Mutations in a nanobody designed against a MoaF-like protein

The target is a MoaF-like domain-containing protein from an Acidobacteriota bacterium.

Target sequence: MNSVQEAQRMNPLSGKTIRWRFVDDPIGGSYEHSFNEDGSVTWRITEGQYKGATATEKSYAGVKVNDRTWAVSYLGAAGHTLTVVLNLDDGRAVGFASNDKSWYALSGTFEVFN

Starting nanobody, numbered sequentially along the chain: QVQLQESGGGLVQPGGSLRLSCAASGTISSDNDLGWYRQAPGKERELVASIVYLVDALYAESVEGRFTISRDNVKNTLYLQMNSLKPEDTAMYYCRDDDSGSWGQGTQVTVSS

In silico complex, binder last:
Amino acid sequence: MNSVQEAQRMNPLSGKTIRWRFVDDPIGGSYEHSFNEDGSVTWRITEGQYKGATATEKSYAGVKVNDRTWAVSYLGAAGHTLTVVLNLDDGRAVGFASNDKSWYALSGTFEVFN
Amino acid sequence: QVQLQESGGGLVQPGGSLRLSCAASGTISSDNDLGWYRQAPGKERELVASIVYLVDALYAESVEGRFTISRDNVKNTLYLQMNSLKPEDTAMYYCRDDDSGSWGQGTQVTVSS
Repeated sequence: MNSVQEAQRMNPLSGKTIRWRFVDDPIGGSYEHSFNEDGSVTWRITEGQYKGATATEKSYAGVKVNDRTWAVSYLGAAGHTLTVVLNLDDGRAVGFASNDKSWYALSGTFEVFN
Repeated sequence: QVQLQESGGGLVQPGGSLRLSCAASGTISSDNDLGWYRQAPGKERELVASIVYLVDALYAESVEGRFTISRDNVKNTLYLQMNSLKPEDTAMYYCRDDDSGSWGQGTQVTVSS
């Protein structure tokens, strides 16, 4: 079993719903992400101009960095990549959003819901 | 200064498909947020789908999985592919530049047997 297959088996996000909010998000939004057991992710905007808007991305990668730190990433259909690291000790979420033209750093908080 | 013109509406039976187009003219960037909205008689205008810079495509819950928004930056045209249409999708459909707040004039979609 290689390290990629081991990381997929230790995916801590499967079956969970995570709410996060980023201070500098360009749409100013709070998001709920449901990490589906089939490997897809469904997200919904919970505040702001686009409240209620949703999408399902075909796949995500979730990794347990250690018992207190999770990482998650997915690629949207138009080539936008979101990568978020969740610190379970302090409830901080940090990450990056990027495409082929720009990127920016994200910082905020998260909550886990099962 | 942004001008938007929708086309592609029509009458279709339940389960059918339509593709809406929105031609954009004037000064518009590939970074602009563009979207489709709809308004049924007696109801408020609601978001259908939007392409938001740095957030891929997003959809109203009622259309997710059935509709696909896309953009052709060479033609400066926004599209909405609507599949598995239902009578509840009957509405006037509007293209909008979410950055400037400019609206098109609308194209009617009617789903009826």

All structures and outcomes here are predicted by models, and none has been checked by experiment.

Trial 1 makes p.Leu58Ser in the binder's CDR2, where the leucine rests against target Trp43, Tyr50 and Ala53. The variant ranks worse than the parent sequence, meaning the best design so far. It has no reliable pose, probably because a polar hydroxyl is a poor partner for this nonpolar patch.

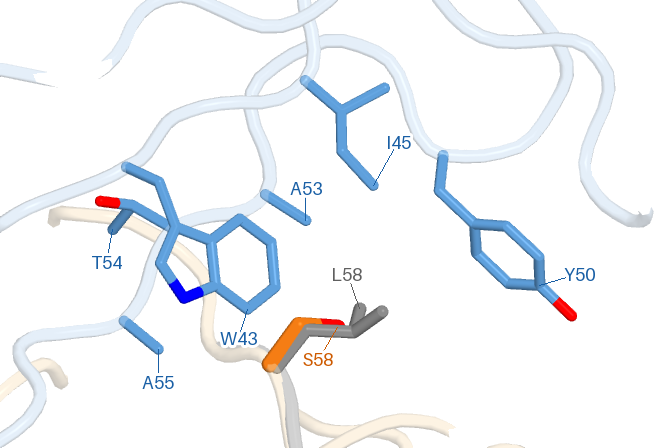
The p.Leu58Ser variant is overlaid on the parent pose near target Trp43, Tyr50 and Ala53, with the old side chain gray, the new one orange and target residues blue. Throughout, dashed lines are the polar contacts of just the one model drawn; a bond that most other predictions lack is treated as absent in the text.

Trial 2 pairs p.Asp33Ser in CDR1 with p.Val55Ile in CDR2. The aspartate grazes target Tyr50, and the valine contacts target Ile27 and Trp43. The pair is predicted to be neutral and is not kept. Ser33 stays marginal, Ile55 trades target Trp43 for Pro26, and binder Glu64 loses a hydrogen bond to target Thr56. The extra methyl seems to shift contact rather than add to it.

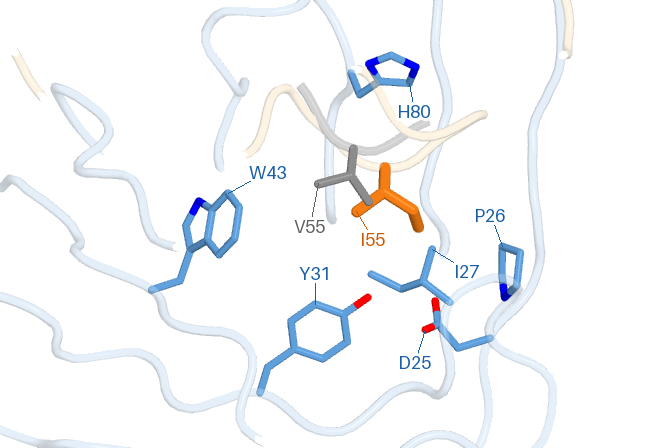
The p.Val55Ile site is shown with target Pro26, Ile27 and Trp43.

Trial 3 combines p.Asp56Pro, p.Leu58Thr and p.Tyr59Leu in CDR2. Asp56 hydrogen-bonds to the backbone of target Ala77 and Ala78, despite the like charge of target Glu57 nearby. Leu58 covers the Trp43 patch, and Tyr59 pairs backbone to backbone with target Thr54. Computed binding goes down, and the placement becomes uncertain. Proline cannot reproduce a carboxylate's hydrogen bonds, although any of the three could be responsible.

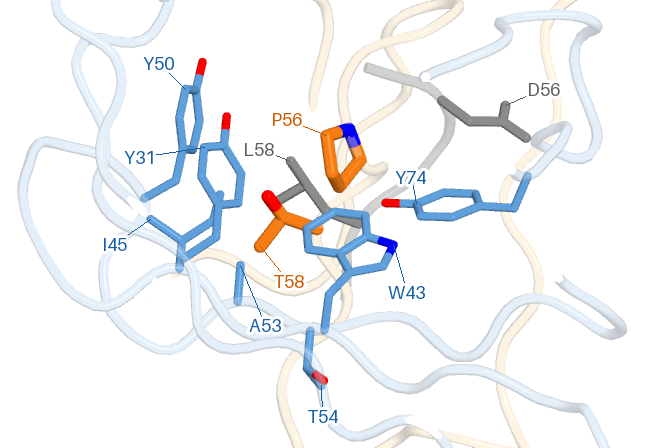
Here p.Asp56Pro and p.Leu58Thr are overlaid on the parent pose near target Tyr31, Trp43 and Tyr50.

Trial 4 introduces p.Ser30Tyr, p.Leu54Phe and p.Asp98Glu, one in each CDR. Ser30 brushes target Lys101, Leu54 contacts target Tyr104 and bonds through its backbone to target His80, and Asp98 hydrogen-bonds to target Tyr50. The variant underperforms in silico, with no dependable pose. All three side chains grow, so crowding is possible, but it cannot be traced to one site.

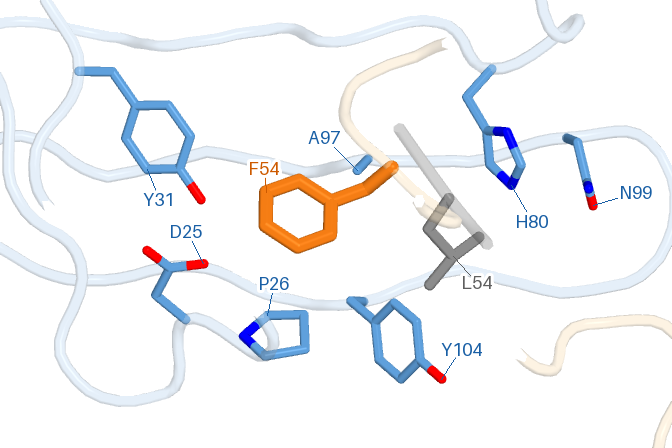
The p.Leu54Phe site appears with target His80, Ala97 and Tyr104.

Trial 5 tests p.Tyr59Gln, at the residue whose backbone bonds to target Thr54. It is predicted to be deleterious, and the binder's position is unresolved. Glutamine could make the same backbone bond, so the contacts do not explain this.

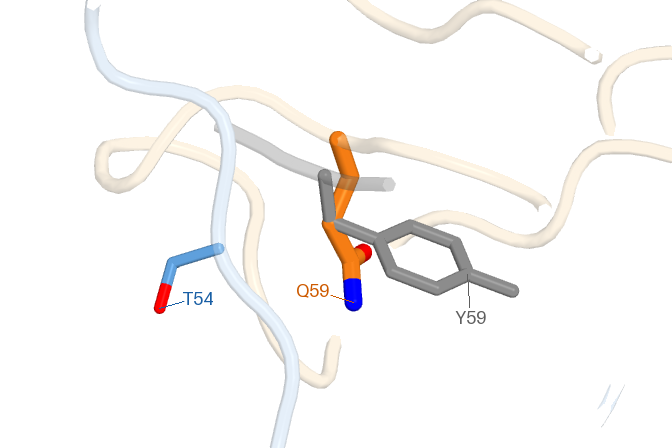
The p.Tyr59Gln site is shown beside target Thr54.

Trial 6 makes p.Asp33Tyr, p.Ser50Val and p.Tyr59Leu. Binder Asp33 and Ser50 each just reach target Tyr50, while Tyr59 pairs with target Thr54. The combination ranks worse and yields no trustworthy complex. Added bulk around target Tyr50 and the loss of binder Tyr59 are both plausible causes.

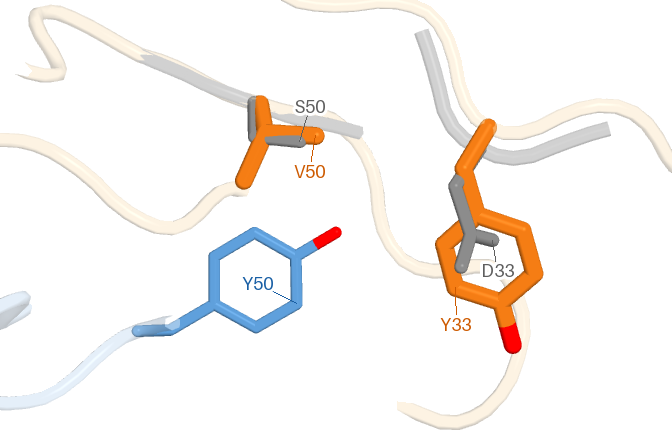
Here p.Asp33Tyr and p.Ser50Val are overlaid on the parent pose beside target Tyr50.

Trial 7 applies p.Asp56Arg and p.Tyr59Arg, replacing the residues that bond to the target backbone at Ala77–Ala78 and at Thr54. Computed binding goes down, and no clear pose emerges. Arginine would remove the repulsion with target Glu57, but it cannot accept hydrogen bonds as aspartate does. That may matter more, though the change at 59 confounds the comparison.

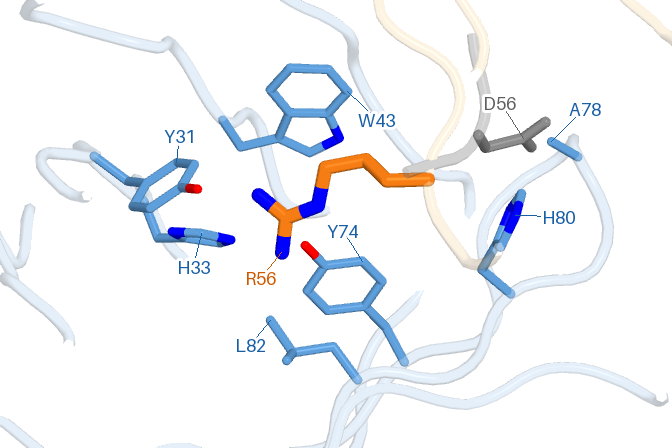
The p.Asp56Arg site is drawn with target Trp43, Ala78 and His80.

Trial 8 is p.Val52Phe in CDR2, where the valine lies against target Tyr50. The mutant underperforms in silico and cannot be placed with confidence. A phenyl ring probably needs more room than this site offers.

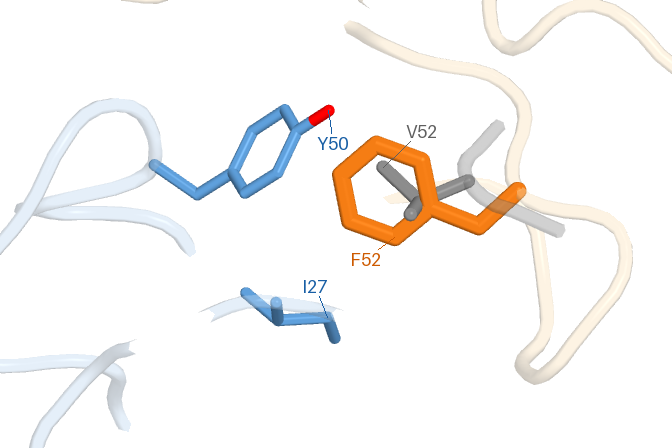
The p.Val52Phe site appears with target Ile27 and Tyr50.

Trial 9 joins p.Asp31Met in CDR1 to p.Leu54Met. Asp31 has no consistent target partner, whereas Leu54 meets target His80 and Tyr104. The pair is predicted to be deleterious, leaving the pose in doubt. Flexible methionine may fit less snugly than leucine, or losing Asp31 may alter CDR1.

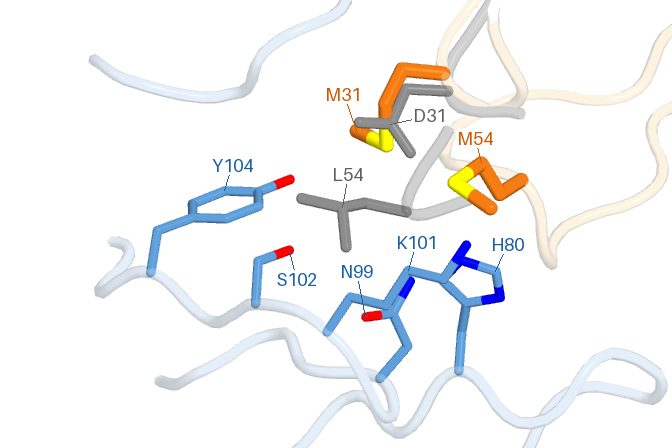
Here p.Leu54Met and p.Asp31Met are overlaid on the parent pose near target His80, Lys101 and Tyr104.

Trial 10 brings together p.Ser50Thr, p.Arg96Leu and p.Asp98Leu. Binder Ser50 and Arg96 skim target Tyr50 and Gln49, respectively, and Asp98 hydrogen-bonds to that tyrosine. The variant ranks worse, without a credible pose. Leucine cannot make the side-chain bond at 98, which is one possible cause.

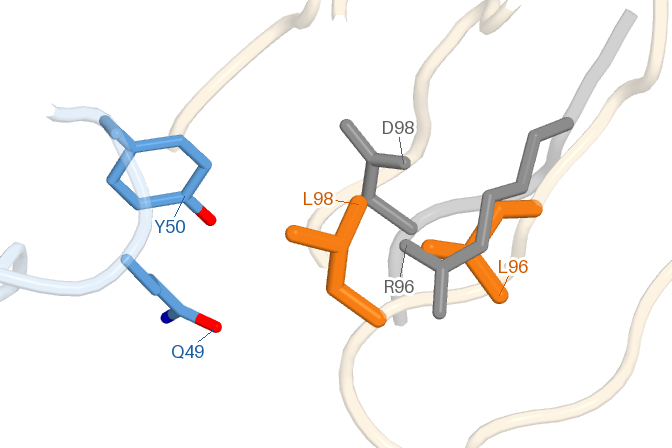
The p.Asp98Leu and p.Arg96Leu sites are shown with target Gln49 and Tyr50.

Trial 11 makes p.Tyr53Phe and p.Leu54Phe in CDR2. Tyr53 hydrogen-bonds to target Ser102, and Leu54 engages target His80 and Tyr104. Computed binding is about unchanged, so the parent sequence stays. Both phenylalanines form backbone hydrogen bonds with target Asn99, and Phe54 contacts target Ile27, Ala97, Ser98 and Tyr104. The bonds to Ser102 and His80 disappear, as does binder Asp56's bond to target Ala78, so gains and losses appear to cancel.

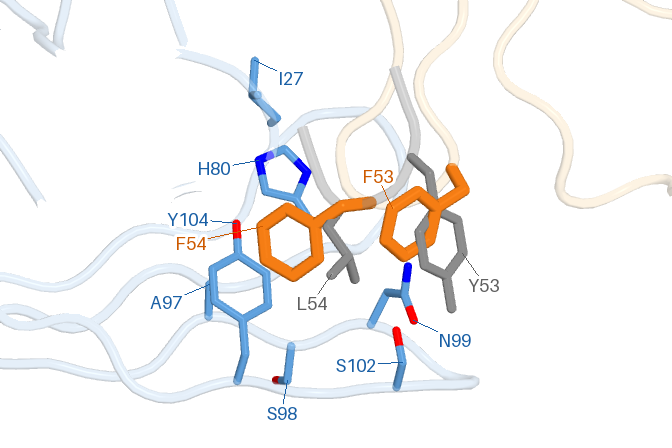
Here p.Tyr53Phe and p.Leu54Phe appear with target His80, Asn99, Ser102 and Tyr104.

Trial 12 tests p.Arg96Pro in CDR3, where the arginine only grazes target Gln49. It underperforms in silico, with no settled pose. Such slight contact explains little, and proline may instead distort the base of the loop.

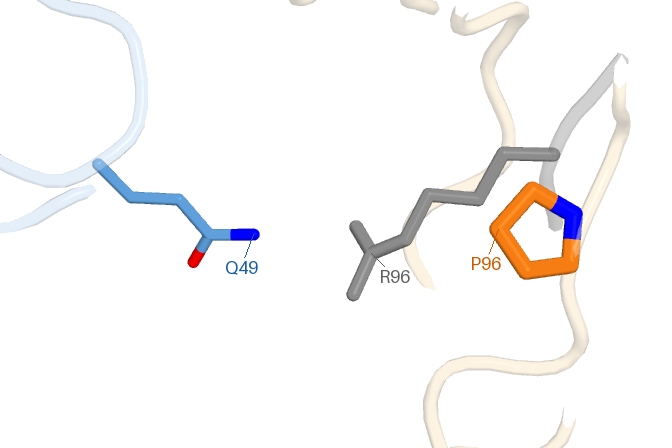
The p.Arg96Pro site is drawn beside target Gln49.

Trial 13 is p.Asp98Asn, at the CDR3 residue that hydrogen-bonds to target Tyr50. The mutation is predicted to be deleterious, and the pose becomes unreliable. Asparagine has nearly the same shape, which suggests that the charged carboxylate is a better acceptor for the tyrosine hydroxyl.

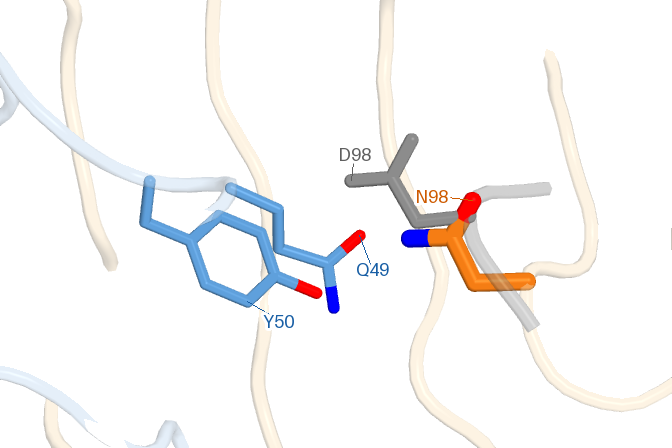
The p.Asp98Asn site is shown with target Gln49 and Tyr50.

Trial 14 combines p.Ser30Asp, p.Asp33Ser and p.Ser50Ala. Ser30 lightly touches target Lys101, and the other two lightly touch target Tyr50. The variant ranks far better and becomes the parent sequence. Asp30 has no steady partner, Ser33 and Ala50 remain marginal, and binder Leu54 gains target Ala97. These small changes do not explain so large a gain, and no single mutation can be credited.

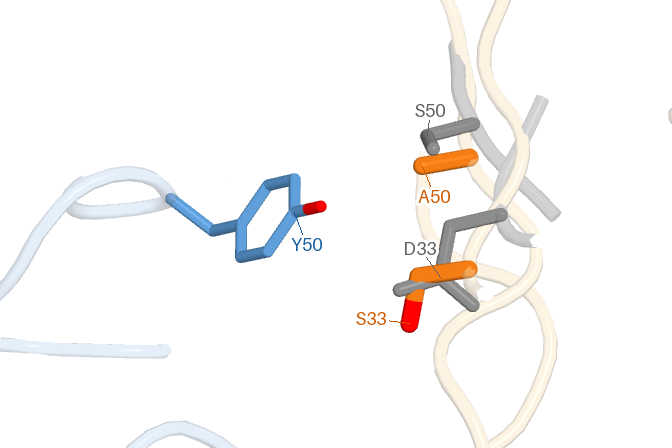
Here p.Ser50Ala and p.Asp33Ser appear beside target Tyr50.

Trial 15 introduces p.Val55Phe and p.Leu58Tyr. Val55 now sits against target Ile27, Tyr31 and Trp43, and Leu58 against target Trp43, Tyr50 and Ala53. Computed binding goes down sharply, and no convincing pose remains. Two added rings probably overfill the space around Trp43.

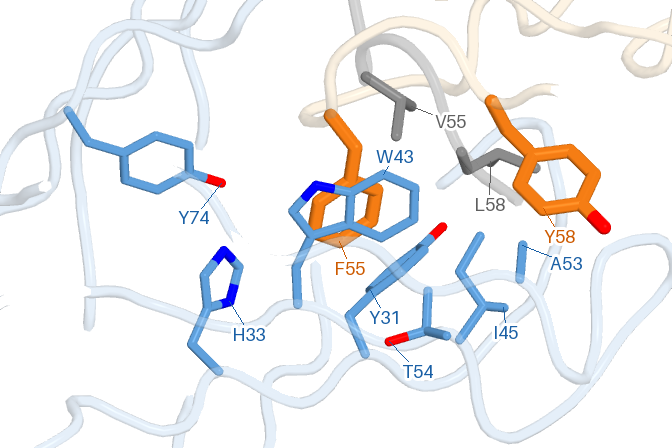
The p.Val55Phe and p.Leu58Tyr sites are drawn with target Tyr31, Trp43 and Ala53.

Trial 16 makes p.Ser33Arg, where the serine scarcely reaches target Tyr50. It outperforms the parent sequence in silico by a wide margin and is carried forward. Arg33 contacts target Ile27 and hydrogen-bonds to target Gln49 and the backbone of Pro26. Binder Asp30, Ile51 and Asp56 gain target Lys101, Ala78 and Gly79, respectively, while Leu54 stops leaning on target His80. A long, flexible hydrogen-bond donor likely spans a gap that serine cannot.

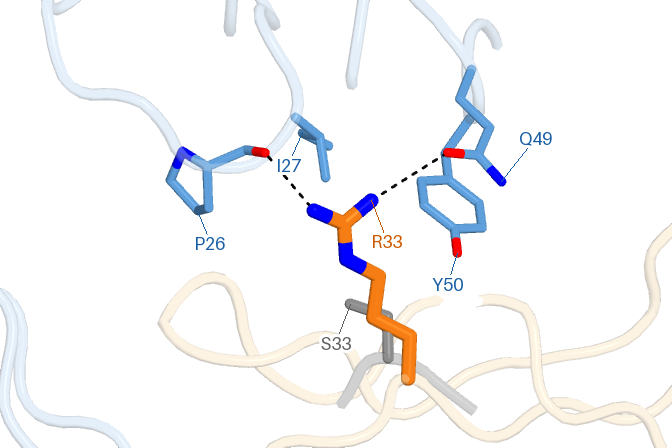
The p.Ser33Arg site is shown with target Pro26, Ile27, Gln49 and Tyr50.

Trial 17 pairs p.Leu58Ala with p.Asp99Thr in CDR3. Leu58 touches target Trp43, Tyr50 and Ala53, while Asp99 has no regular target contact. The pair is predicted to be beneficial, and both mutations enter the parent sequence. Ala58 keeps Trp43 and Ala53 but releases Tyr50, and Thr99 remains unengaged. Binder Ala50 and Arg33 now settle against target Tyr50, though the arginine's hydrogen bonds are no longer evident. Leu54 regains target His80, while binder Ile51 and Tyr53 lose target Ala78 and Tyr104. Alanine may allow closer seating without serine's polarity, but the change at 99 could also contribute.

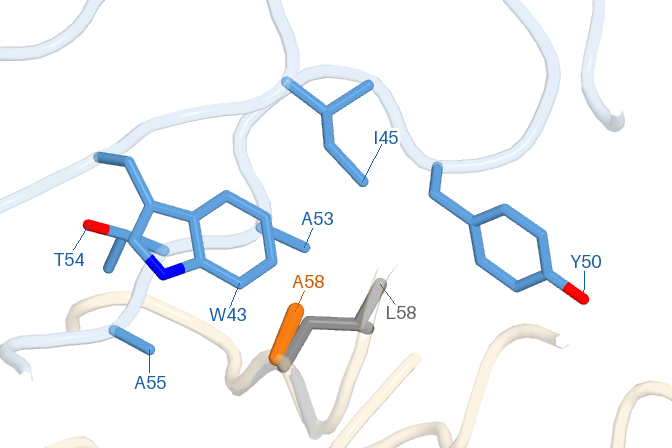
The p.Leu58Ala site appears with target Trp43, Tyr50 and Ala53.

Trial 18 applies p.Arg33Trp and p.Asp56Ser. Arg33 lies against target Tyr50, and Asp56 hydrogen-bonds to the target backbone from Ala77 to His80 and to the His80 side chain. The variant ranks far worse and is dropped. Trp33 contacts target Pro26, Ile27 and Tyr50. Ser56 bonds to target Glu57 and Ala77 but loses the rest of the network, and binder Tyr53 loses its bond to target Ser102. The lost bonds probably outweigh the relief from charge repulsion, though the tryptophan may share the blame.

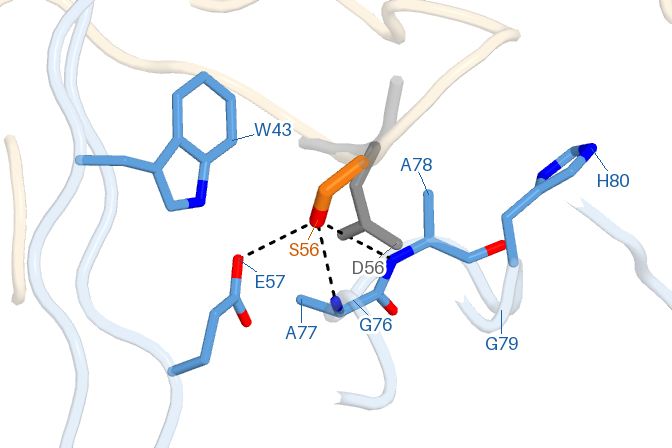
The p.Asp56Ser site is shown with target Glu57 and residues Gly76 to His80.

Trial 19 makes p.Leu54Phe and p.Tyr59Leu. Leu54 nestles among target His80, Ala97, Ser98, Asn99, Trp103 and Tyr104, and Tyr59 pairs with target Thr54. Computed binding goes down, so the parent sequence stands. Both backbone hydrogen bonds survive and binder Ile51 regains target Ala78, but the Phe54 side chain retains only Ala97 and Tyr104. The ring may fit this pocket less fully in this background, although its effect cannot be separated from that of Leu59.

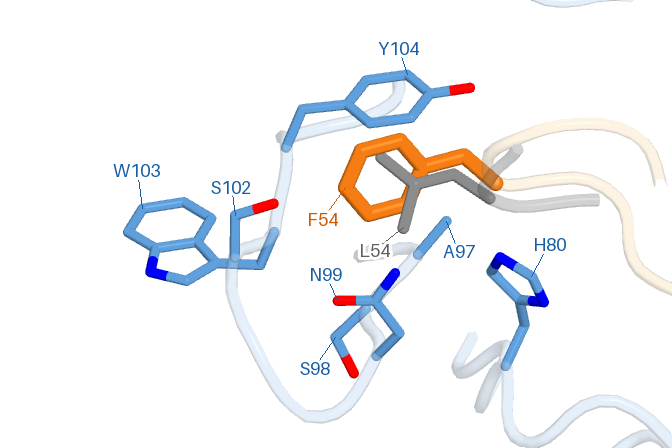
The p.Leu54Phe site is drawn with target His80, Ala97, Trp103 and Tyr104.

The best design overall comes from trial 17. It carries p.Ser30Asp, p.Asp33Arg, p.Ser50Ala, p.Leu58Ala and p.Asp99Thr, ranks far better than the start, and has a confidently predicted interface.

Final sequence: QVQLQESGGGLVQPGGSLRLSCAASGTISDDNRLGWYRQAPGKERELVAAIVYLVDAAYAESVEGRFTISRDNVKNTLYLQMNSLKPEDTAMYYCRDDTSGSWGQGTQVTVSS

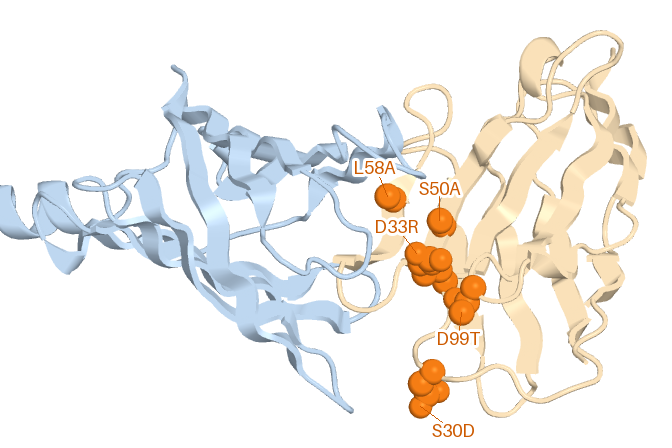
The final complex is shown with the target pale blue, the binder pale orange and the side chains that differ from the start as orange spheres.

The predictions favor an interface carried mainly by CDR2, with compact nonpolar side chains: Val52 against target Ile27 and Tyr50, Leu54 between target His80 and Tyr104, and Val55 and Ala58 against target Trp43. Binder Asp56 supplies a carboxylate to the target's Ala77–His80 segment and appears worth keeping despite nearby Glu57. Binder Tyr53 bonds to target Ser102, and Tyr59 is favored although its contact with target Thr54 is through the backbone. Framework Glu61 adds a salt bridge to target Arg44, and Glu64 bonds to target Thr56.

Around target Tyr50, the predictions favor a long, flexible arginine at binder position 33, the best-supported single gain, together with aspartate at 98 and probably alanine at 50. They disfavor phenylalanine at 52, serine at 58, glutamine at 59, proline at 96 and asparagine at 98. On the weaker evidence of combined mutations, they also argue against replacing Asp56 or adding aromatic bulk at 55 and 58.